# Antibody substitutions against a Bacillota AAA family ATPase

The target, an AAA family ATPase from Bacillota: MGSLRFTQENQNILFIGTSGVGKTHLATAIGIEGCKQGISTQFIRCSDLINKLQTARVQGRSEEVLRRYARFQILIIDEIGYLPIESVGAKLFFQLIERRYERKSTIITTNIPLSKWGNTFSDKMLANAILDRLVHHAKVIRITGRSY

The starting Fv, with heavy (HC) and light (LC) chains each numbered sequentially: VH: DVQLQESGPSLVKPSQTLSLTCSVTGDTGGIFILSWIRKFPGNRLEYMGYVASDGDVGYNPSLKSRISITRDTSKNQYYLDLNSVTTEDTATYYCANTFRGYWGQGTLVTVSA VL: DIVLTQSPATLSVTPGNSVSLSCRASQSVLSILHWYQQKSHESPRLLIKYASTLESGIPSRFRGRGRGTRFRLSINSVETEDFGMYFCQQLLSSLATFGGGTKLEIK

Modelled complex:
């Protein structure tokens, strides 16, 4: 993580655990190091990303926004699973993950066990497709302990 | 690696219930979707339905009145029940995770008097 | 229901020649479409996942392309072990339907 070697192999990182403070802190630290090294890096909350994608679809601009977020060498998506994601948003999210697959590095933070992601996306098949594309070339880091 | 294996009777009489078991071994981490698929004579594949690791099920509407897919997470086993079978239900039955390309060996079930 | 229409139903080819198989969806399935090969008395074998990603262990002569409603599977320089049935499957919907299949046979 400190070396950012994962970006050279287009690997993803998934931080999983109950406390957002620890996960988000680690993801932010990677983002700061990416910026220090001149690597194009974007941090965004999952809900904000979904809203941007849905707004772009309504405006007929989904291709433009998908390409924009697909270009960041490091894209950090914070708090996947905090709020449910409806079908249209989930489909747009899959398309973004698909464009980044094996080409860029995506970092996610989540407090939802991977086995429960079907509830977040409200569609088990689509949730499985998203997870499959995220995890295939990923480091999965489970953070134990609770923040009170 | 995940391994799947079907078991159950090879011959069922019309109007009876076809019951099959899928035994799963290996690490299934994340979302695991276990599907039942059948292959008819003539090489047509039909997706029958699924059960996910959280217990959610989905059924092919053409079978919805007759089909039940259930699981026992403690034994890592999955079950197919197909009620009121006819000779048109004669097929090779598979359990599979078609996202990952994991398939059982298939079991031929013949429905005849 | 999402209907997948595969064409042709049967394709005869001499080994060494190249072929292309078609799968058309009644509505968009994004890129969530897999290609399977099934030989006699075998379980289906995953060749291509997500329209274009070659599954580990599958020869590079297999290539998938397409998105939305139109997909193709190409086989460059068909080998004798390639003969059999080919199916597309969409996995976007909870009813993850298969196409009717294309039989690839020796000419």
């Amino acid at each position: 993580m400190g070396s950012l070697r994962f970006t050279q192999e287009n690997q993803n990182i998934l931080f999983i655990g109950t406390s957002g403070v620890g996960k988000t802190h680690l993801a932010t630290a990677i983002g700061i190091e990416g910026c220090k090294q001149g690597i194009s890096t974007q941090f965004i909350r999952c809900s904000d990303l979904i809203n941007k994608l849905q707004t772009a679809r309504v405006q007929g601009r989904s291709e433009e926004v998908l390409r924009r977020y697909a270009r960041f060498q490091i894209l950090i998506i914070d708090e996947i699973g905090y709020l449910p994601i409806e079908s249209v948003g989930a489909k747009l999210f899959f398309q973004l993950i698909e464009r980044r697959y094996e080409r860029k590095s995506t970092i996610i933070t989540t407090n939802i066990p991977l086995s429960k992601w079907g509830n977040t996306f409200s569609d088990k098949m689509l949730a499985n497709a998203i997870l499959d594309r995220l995890v295939h070339h990923a480091k999965v880091i489970r953070i134990t302990g609770r923040s009170y | 690696d995940v391994q799947l294996q079907e078991s159950g009777p090879s011959l069922v009489k019309p109007s009876q219930t076809l019951s099959l078991t899928c035994s799963v071994t290996g690490d299934t981490g994340g979302i695991f979707i276990l599907s039942w698929i059948r292959k008819f004579p003539g090489n047509r594949l039909e997706y029958m339905g699924y059960v996910a690791s959280d217990g959610d099920v989905g059924y092919n509407p053409s079978l919805k009145s007759r089909i039940s897919i259930t699981r026992d997470t403690s034994k890592n086993q999955y079950y197919l029940d197909l009620n009121s079978v006819t000779t048109e239900d004669t097929a090779t039955y598979y359990c599979a995770n078609t996202f990952r390309g994991y398939w059982g060996q298939g079991t031929l079930v013949t429905v005849s008097a | 229901d999402i209907v997948l229409t595969q064409s042709p139903a049967t394709l005869s080819v001499t080994p060494g020649n190249s072929v292309s198989l078609s799968c058309r969806a009644s509505q968009s399935v994004l890129s969530i479409l897999h290609w399977y090969q099934q030989k006699s008395h075998e379980s289906p074998r995953l060749l291509i996942k997500y329209a274009s990603t070659l599954e580990s262990g599958i020869p590079s002569r297999f290539r998938g392309r397409g998105r939305g409603t139109r997909f193709r599977l190409s086989i460059n320089s068909v080998e004798t072990e390639d003969f059999g049935m080919y199916f597309c499957q969409q996995l976007l919907s909870s009813l993850a339907t298969f196409g009717g299949g294309t039989k690839l046979e020796i000419k």

Every structure and binding outcome here is computed rather than measured.

## CDR-H2 and the light-chain loops

Following HC Ala52→Gly, LC Tyr50→Glu and LC Leu92→Ile, the complex is predicted to be far less stable. In the starting design, HC Ala52 rests against target Lys124, while LC Tyr50 lies across target Phe94, Ala129, Asp132 and Arg133 and hydrogen-bonds to Asp132. LC Leu92 is peripheral. The variant has no reliable pose. Putting a carboxylate near target Asp132 could be costly, but the three substitutions cannot be separated.

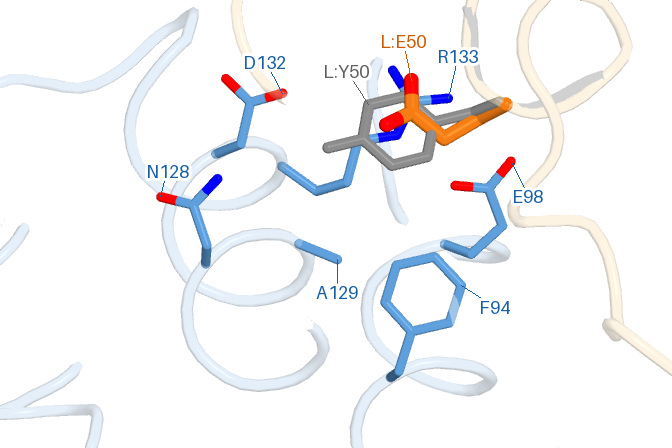
LC Tyr50→Glu, overlaid on the earlier pose near target Phe94, Asp132 and Arg133, with the old side chain gray, the new one orange and target residues blue. Here and below, any dashes link polar atoms that lie close in one sampled model; the text counts only contacts that most of the models share.

Our model suggests that HC Ala52→Tyr, HC Asp54→Tyr and LC Ser31→Arg together severely hinder recognition of the target. HC Asp54 normally forms a salt bridge with target Lys124, and LC Ser31 only grazes target Phe94 and Glu98. Again the placement is uncertain. Two large rings in CDR-H2 may crowd the lysine while removing its charged partner.

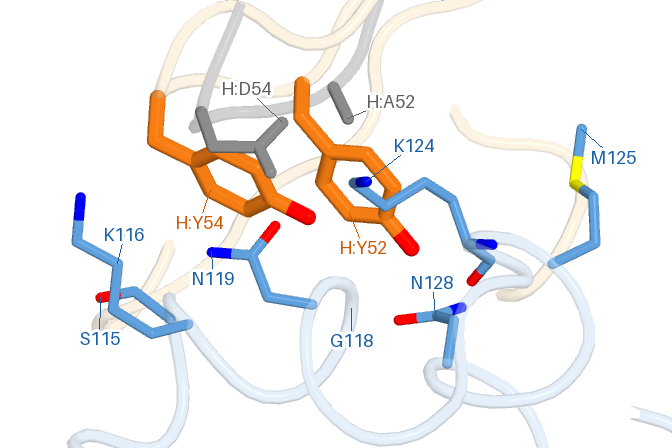
HC Ala52→Tyr and Asp54→Tyr, overlaid on the earlier pose near target Asn119 and Lys124.

## CDR-H1

If the binder takes on HC Leu34→Trp, its engagement with the target will likely be enhanced. Neither side chain makes steady contact with the target, but the neighbors rearrange: HC Ile31 leaves target Trp117, Ala127 and Asn128, and HC Phe32 settles against target Gly118 and Asn128. The larger ring may act indirectly, by reshaping the loop. This variant becomes the working design.

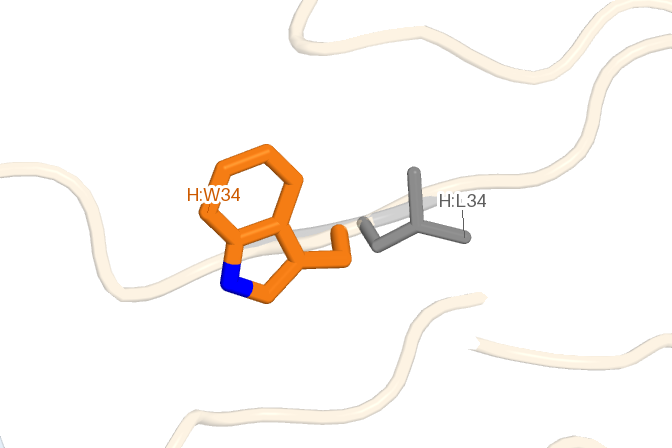
HC Leu34→Trp, with no target residue close enough to be drawn.

HC Gly30→Tyr, when placed in the working design, favorably shifts predicted binding. Glycine only brushes target Asn128 and Leu131, whereas tyrosine reaches Leu114, Leu131 and Val135. Covering these hydrophobic side chains with a ring plausibly explains the gain, and the substitution is carried forward.

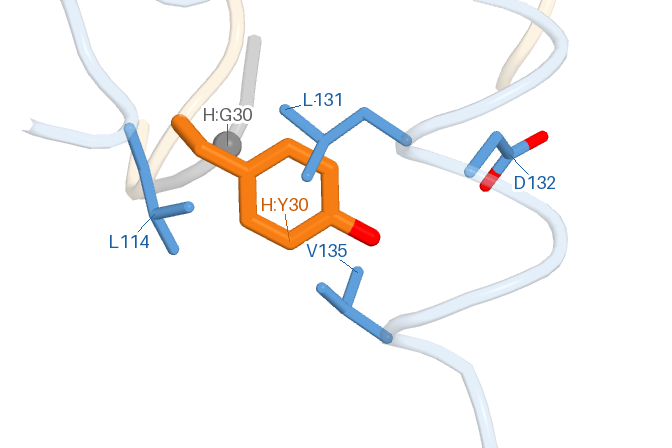
HC Gly30→Tyr beside target Leu114, Leu131 and Val135.

## Around target Phe94 and Lys124

Following LC Ile32→Leu, the modelled complex is less stable. Isoleucine touches both target Phe94 and Ala129, while leucine keeps only Phe94. The two side chains are isomers, so the position of the branch probably decides how well they fill this space. The working design keeps isoleucine.

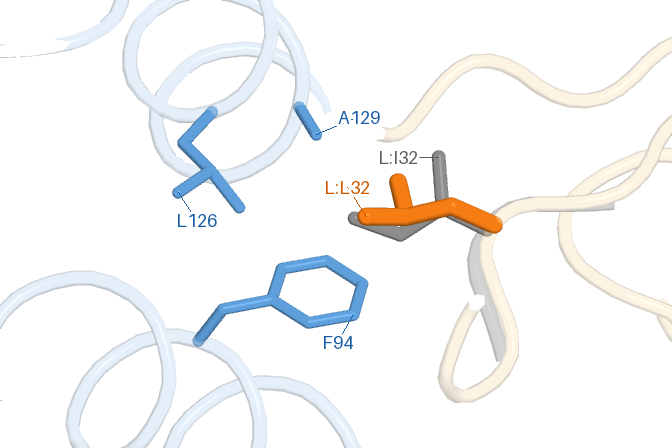
LC Ile32→Leu among target Phe94, Leu126 and Ala129.

Our model suggests that HC Ile31→Leu, LC Leu92→Val and LC Ser93→Thr together have little effect on recognition. HC position 31 now has no steady target contact with either side chain. LC position 92 trades target Lys91 for Leu126, and LC position 93 still just skims target Met125. These conservative changes seem tolerated, but none is retained.

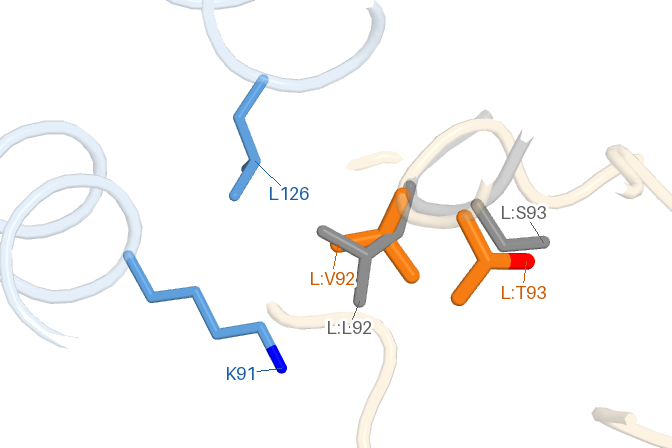
LC Leu92→Val and Ser93→Thr near target Lys91 and Leu126.

If the binder takes on HC Asp54→Val, LC Leu30→Thr and LC Tyr50→Asn, its engagement will likely be greatly impaired. The substitutions remove the charge paired with target Lys124, shorten the leucine lying against target Lys91, Phe94 and Gln95, and take away the ring beside target Asp132. With no dependable pose, their separate costs are unknown.

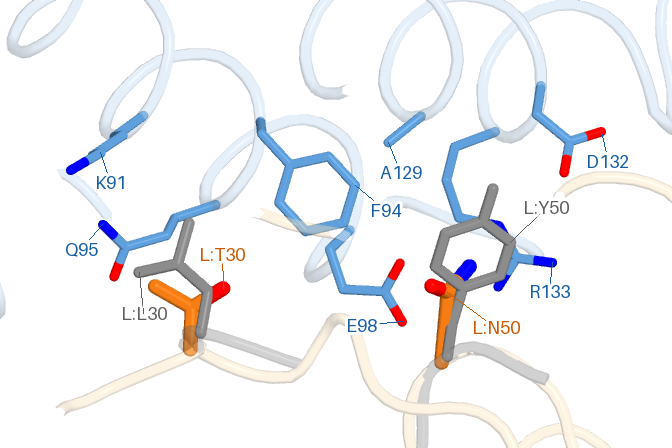
LC Tyr50→Asn and Leu30→Thr, overlaid on the earlier pose near target Lys91, Phe94 and Asp132.

HC Asp54→Asn alone shifts predicted binding very unfavorably. Asparagine has nearly the shape of aspartate but no charge, and the salt bridge with target Lys124 gives way to a hydrogen bond with target Asn128. HC Ala52 also loses target Lys124, and HC Tyr30 loses target Leu131. The charge pair appears to hold the heavy chain in register.

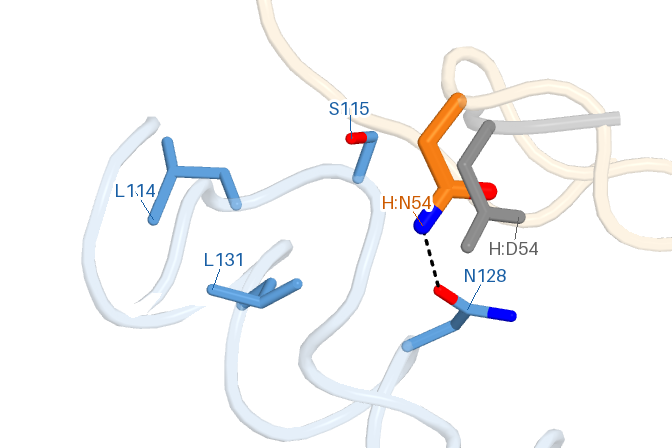
HC Asp54→Asn near target Leu114, Ser115 and Asn128, with the old binder overlaid on the new pose.

## The aromatic and aliphatic contacts

Following HC Phe32→Leu, LC Ser94→Glu and LC Ala96→Leu, the predicted complex is much less stable. HC Leu32 keeps target Ala127 and Asn128, gives up Gly118, and adds Ser115, Leu131 and a backbone hydrogen bond to Asn128. HC Ser53 gains a hydrogen bond to the target's Ser115 backbone. LC Leu96 presses against target Met125, which LC Glu94 hardly reaches. These contacts do not explain the loss, a reminder that added contacts need not mean a better design.

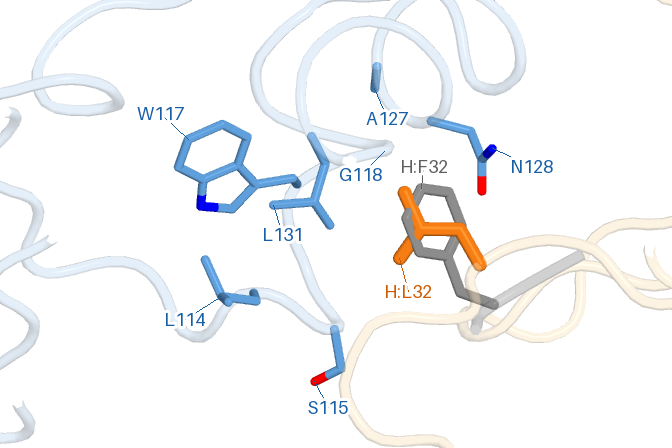
HC Phe32→Leu among target Ser115, Gly118, Asn128 and Leu131.

Our model suggests that LC Tyr50→Trp strongly hinders recognition. Tryptophan covers the same target residues as tyrosine (Phe94, Ala129, Asp132 and Arg133), but the hydrogen bond to Asp132 disappears. An aromatic ring alone seems insufficient here: the site probably needs the tyrosine hydroxyl, and may also resist extra bulk.

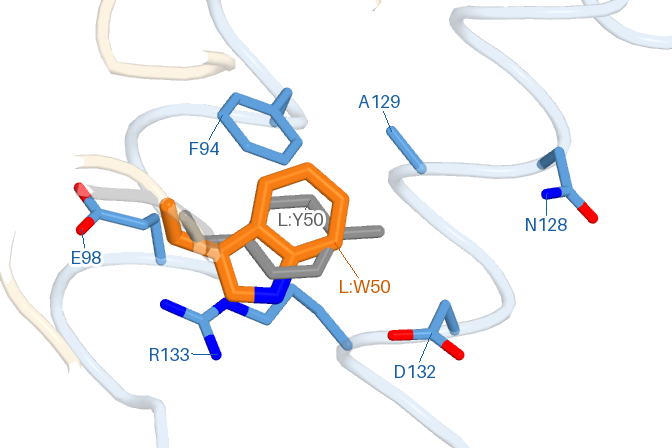
LC Tyr50→Trp against target Phe94, Ala129, Asp132 and Arg133.

If the binder takes on LC Leu30→Asp, its engagement is expected to be sharply impaired. Leucine's contact with target Lys91, Phe94 and Gln95 shrinks to a hydrogen bond with Gln95. No salt bridge forms with Lys91, so this helical surface appears to favor nonpolar cover despite its polar residues.

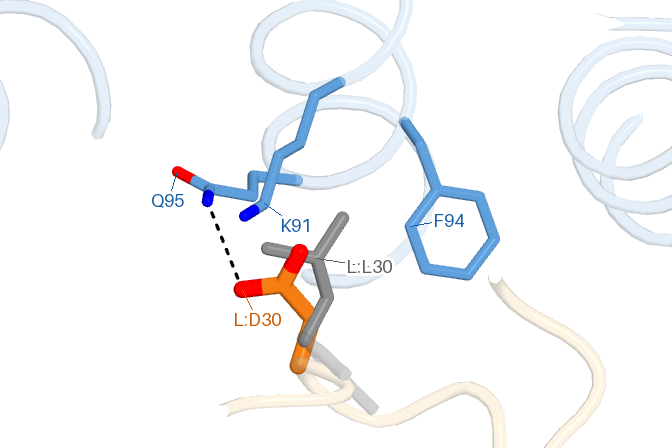
LC Leu30→Asp beside target Lys91, Phe94 and Gln95.

HC Tyr30→Phe, LC Leu92→Asn and LC Ser93→Thr, when placed in the working design, shift computed binding far in the unfavorable direction. HC Phe30 keeps target Leu114 and Val135 but exchanges Leu131 for Val140. LC Asn92 loses target Lys91, and LC Thr93 remains marginal. Because that threonine appeared earlier in a neutral design, the missing hydroxyl or the polar replacement for leucine is the likelier cause, though neither is isolated.

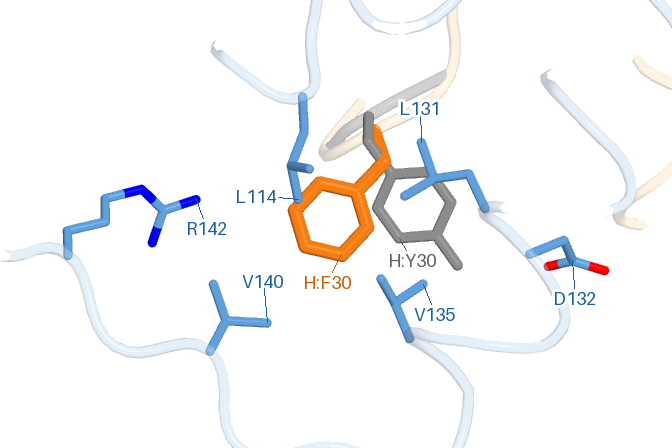
HC Tyr30→Phe near target Leu114, Leu131, Val135 and Val140.

## The charged patches and their neighbors

Following HC Asp54→Ser, the complex is predicted to be far less stable, and the model cannot place the binder with confidence. Serine can form hydrogen bonds but cannot supply the salt bridge to target Lys124. Together with the asparagine result, this suggests that the position needs negative charge and not merely polarity.

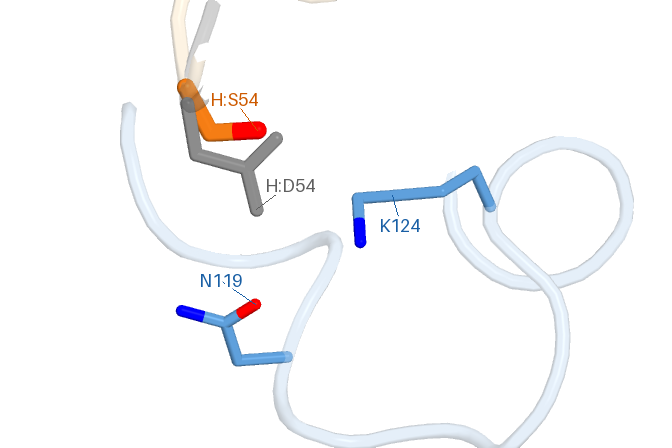
HC Asp54→Ser, overlaid on the earlier pose near target Asn119 and Lys124.

Our model suggests that HC Tyr30→Lys, HC Asp54→Ser and HC Phe99→His together greatly hinder recognition. Lysine brings charge to the position facing target Leu114, Leu131 and Val135, and histidine replaces a ring that contacts target Met125, Asn128 and Ala129. No trustworthy pose emerges. Since the serine alone has a similar effect, this design says little about the other two substitutions.

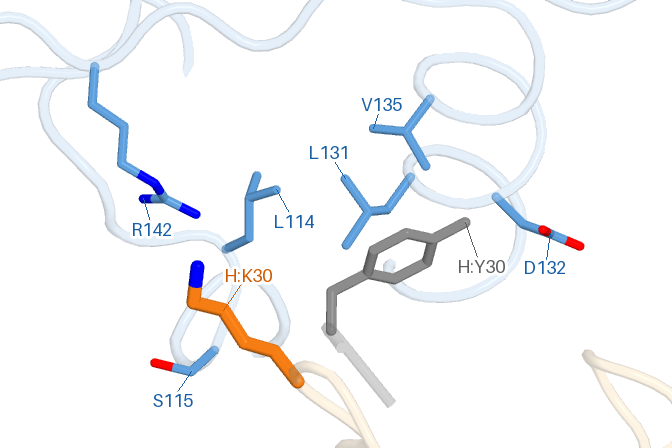
HC Tyr30→Lys, overlaid on the earlier pose near target Leu114, Leu131 and Val135.

If the binder takes on LC Ser31→Thr, LC Tyr50→Arg and LC Leu92→Arg, its engagement will likely be heavily impaired. LC Thr31 hydrogen-bonds to target Glu98 and Arg133, and LC Arg92 pairs with target Asp123. LC Arg50 forms a salt bridge with target Asp132 and a hydrogen bond with Tyr101, but abandons Phe94 and Ala129 and sits near the like charge of Arg133. LC Thr53 also loses its hydrogen bond to target Arg133. Lost packing and repulsion may outweigh the new polar contacts.

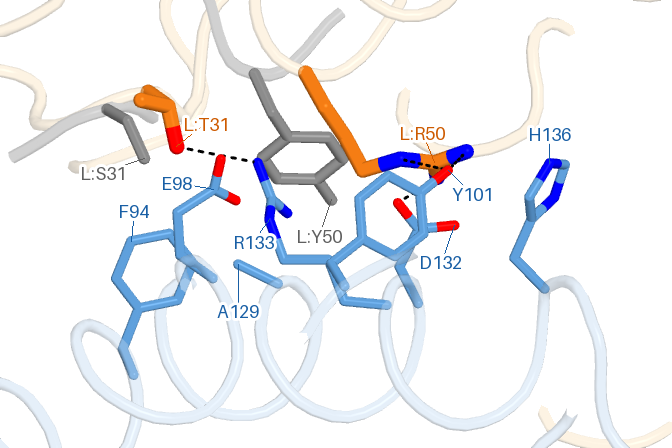
LC Tyr50→Arg and Ser31→Thr near target Glu98, Tyr101, Asp132 and Arg133.

HC Phe99→Asn, LC Thr53→Glu and LC Ser94→Asp, when placed in the working design, favorably shift predicted binding. HC Asn99 keeps target Asn128 but releases Met125 and Ala129. LC Glu53 replaces a hydrogen bond to target Arg133 with a salt bridge and also hydrogen-bonds to target Tyr101. LC Asp94, where serine made only glancing contact, hydrogen-bonds to the backbone of target Lys124 and Met125.

Nearby, HC Phe32 gains target Trp117, HC Tyr50 gains target Lys124, and LC Ser31 hydrogen-bonds to target Glu98. The gains apparently outweigh placing the new carboxylates near target Glu102 and Asp123. No substitution can be credited alone, and all three are carried forward.

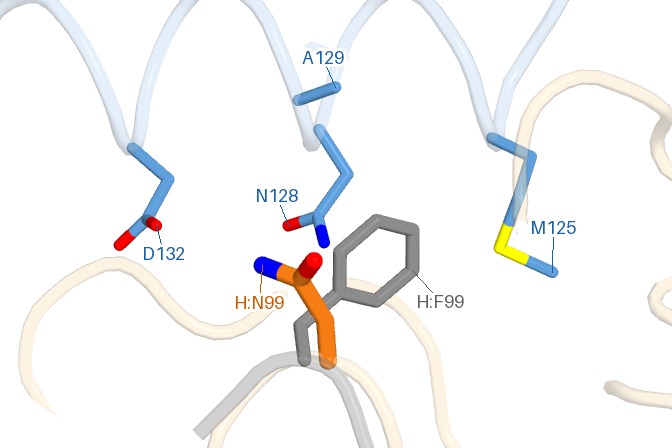
HC Phe99→Asn near target Met125, Asn128 and Ala129.

Following HC Phe32→Lys, the modelled complex is much less stable. Phenylalanine nestles among target Trp117, Gly118, Ala127, Asn128 and Leu131, whereas lysine finds no lasting contact, probably because this largely nonpolar site suits a charge poorly. HC Ile31 moves in against target Ser115, Trp117 and Ala127, but HC Tyr50, LC Tyr50 and LC Leu92 lose target Lys124, Phe94 and Leu126, respectively. The working design keeps phenylalanine.

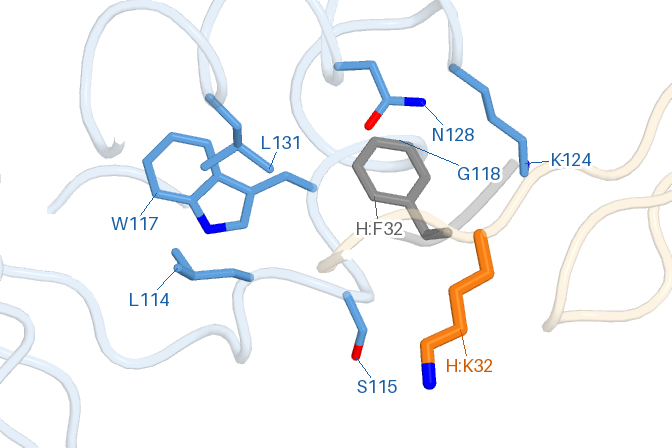
HC Phe32→Lys near target Trp117, Gly118, Asn128 and Leu131.

## The whole interface

The best design carries HC Gly30→Tyr, Leu34→Trp and Phe99→Asn with LC Thr53→Glu and Ser94→Asp. It is predicted to bind far better than the starting Fv, through a confidently modelled interface.

Its sequence: VH: DVQLQESGPSLVKPSQTLSLTCSVTGDTGYIFIWSWIRKFPGNRLEYMGYVASDGDVGYNPSLKSRISITRDTSKNQYYLDLNSVTTEDTATYYCANTNRGYWGQGTLVTVSA VL: DIVLTQSPATLSVTPGNSVSLSCRASQSVLSILHWYQQKSHESPRLLIKYASELESGIPSRFRGRGRGTRFRLSINSVETEDFGMYFCQQLLSDLATFGGGTKLEIK

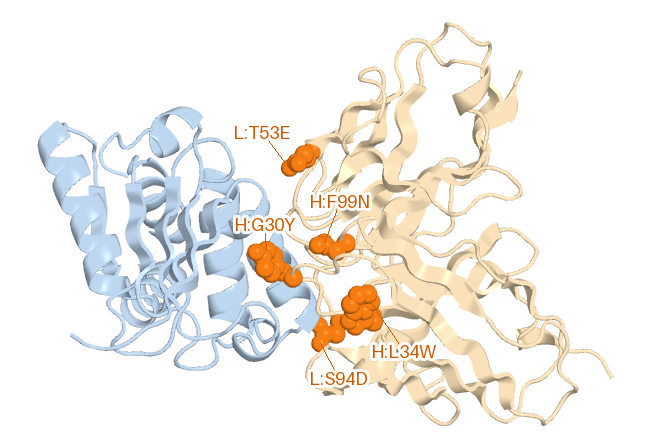
The final complex, with the target pale blue, the binder pale orange and the side chains that differ from the start as orange spheres.

The predictions favor a binder that covers the target's hydrophobic patches and pairs with the charges beside them. On the heavy chain, they favor Tyr30 against target Leu114 and Val135, where it also hydrogen-bonds to Arg142 in the final model, and Phe32 against target Trp117 and Leu131, with Trp34 apparently supporting the loop. HC Asp54 should keep its negative charge for target Lys124, which HC Asp56 also engages.

On the light chain, they favor nonpolar Leu30 and branched Ile32 around target Phe94, and Tyr50 for both its ring and its hydrogen bond to target Asp132. LC Glu53 at target Arg133, LC Asp94 at the target's Lys124–Met125 backbone and HC Asn99 are supported only as a group.

The predictions argue against neutralizing HC Asp54, replacing LC Tyr50 even with another large ring, or putting charge at LC position 30 or HC position 32. Conservative changes appear tolerated at HC position 31 and LC positions 92 and 93, but at LC position 32 even an isomer weakens predicted binding.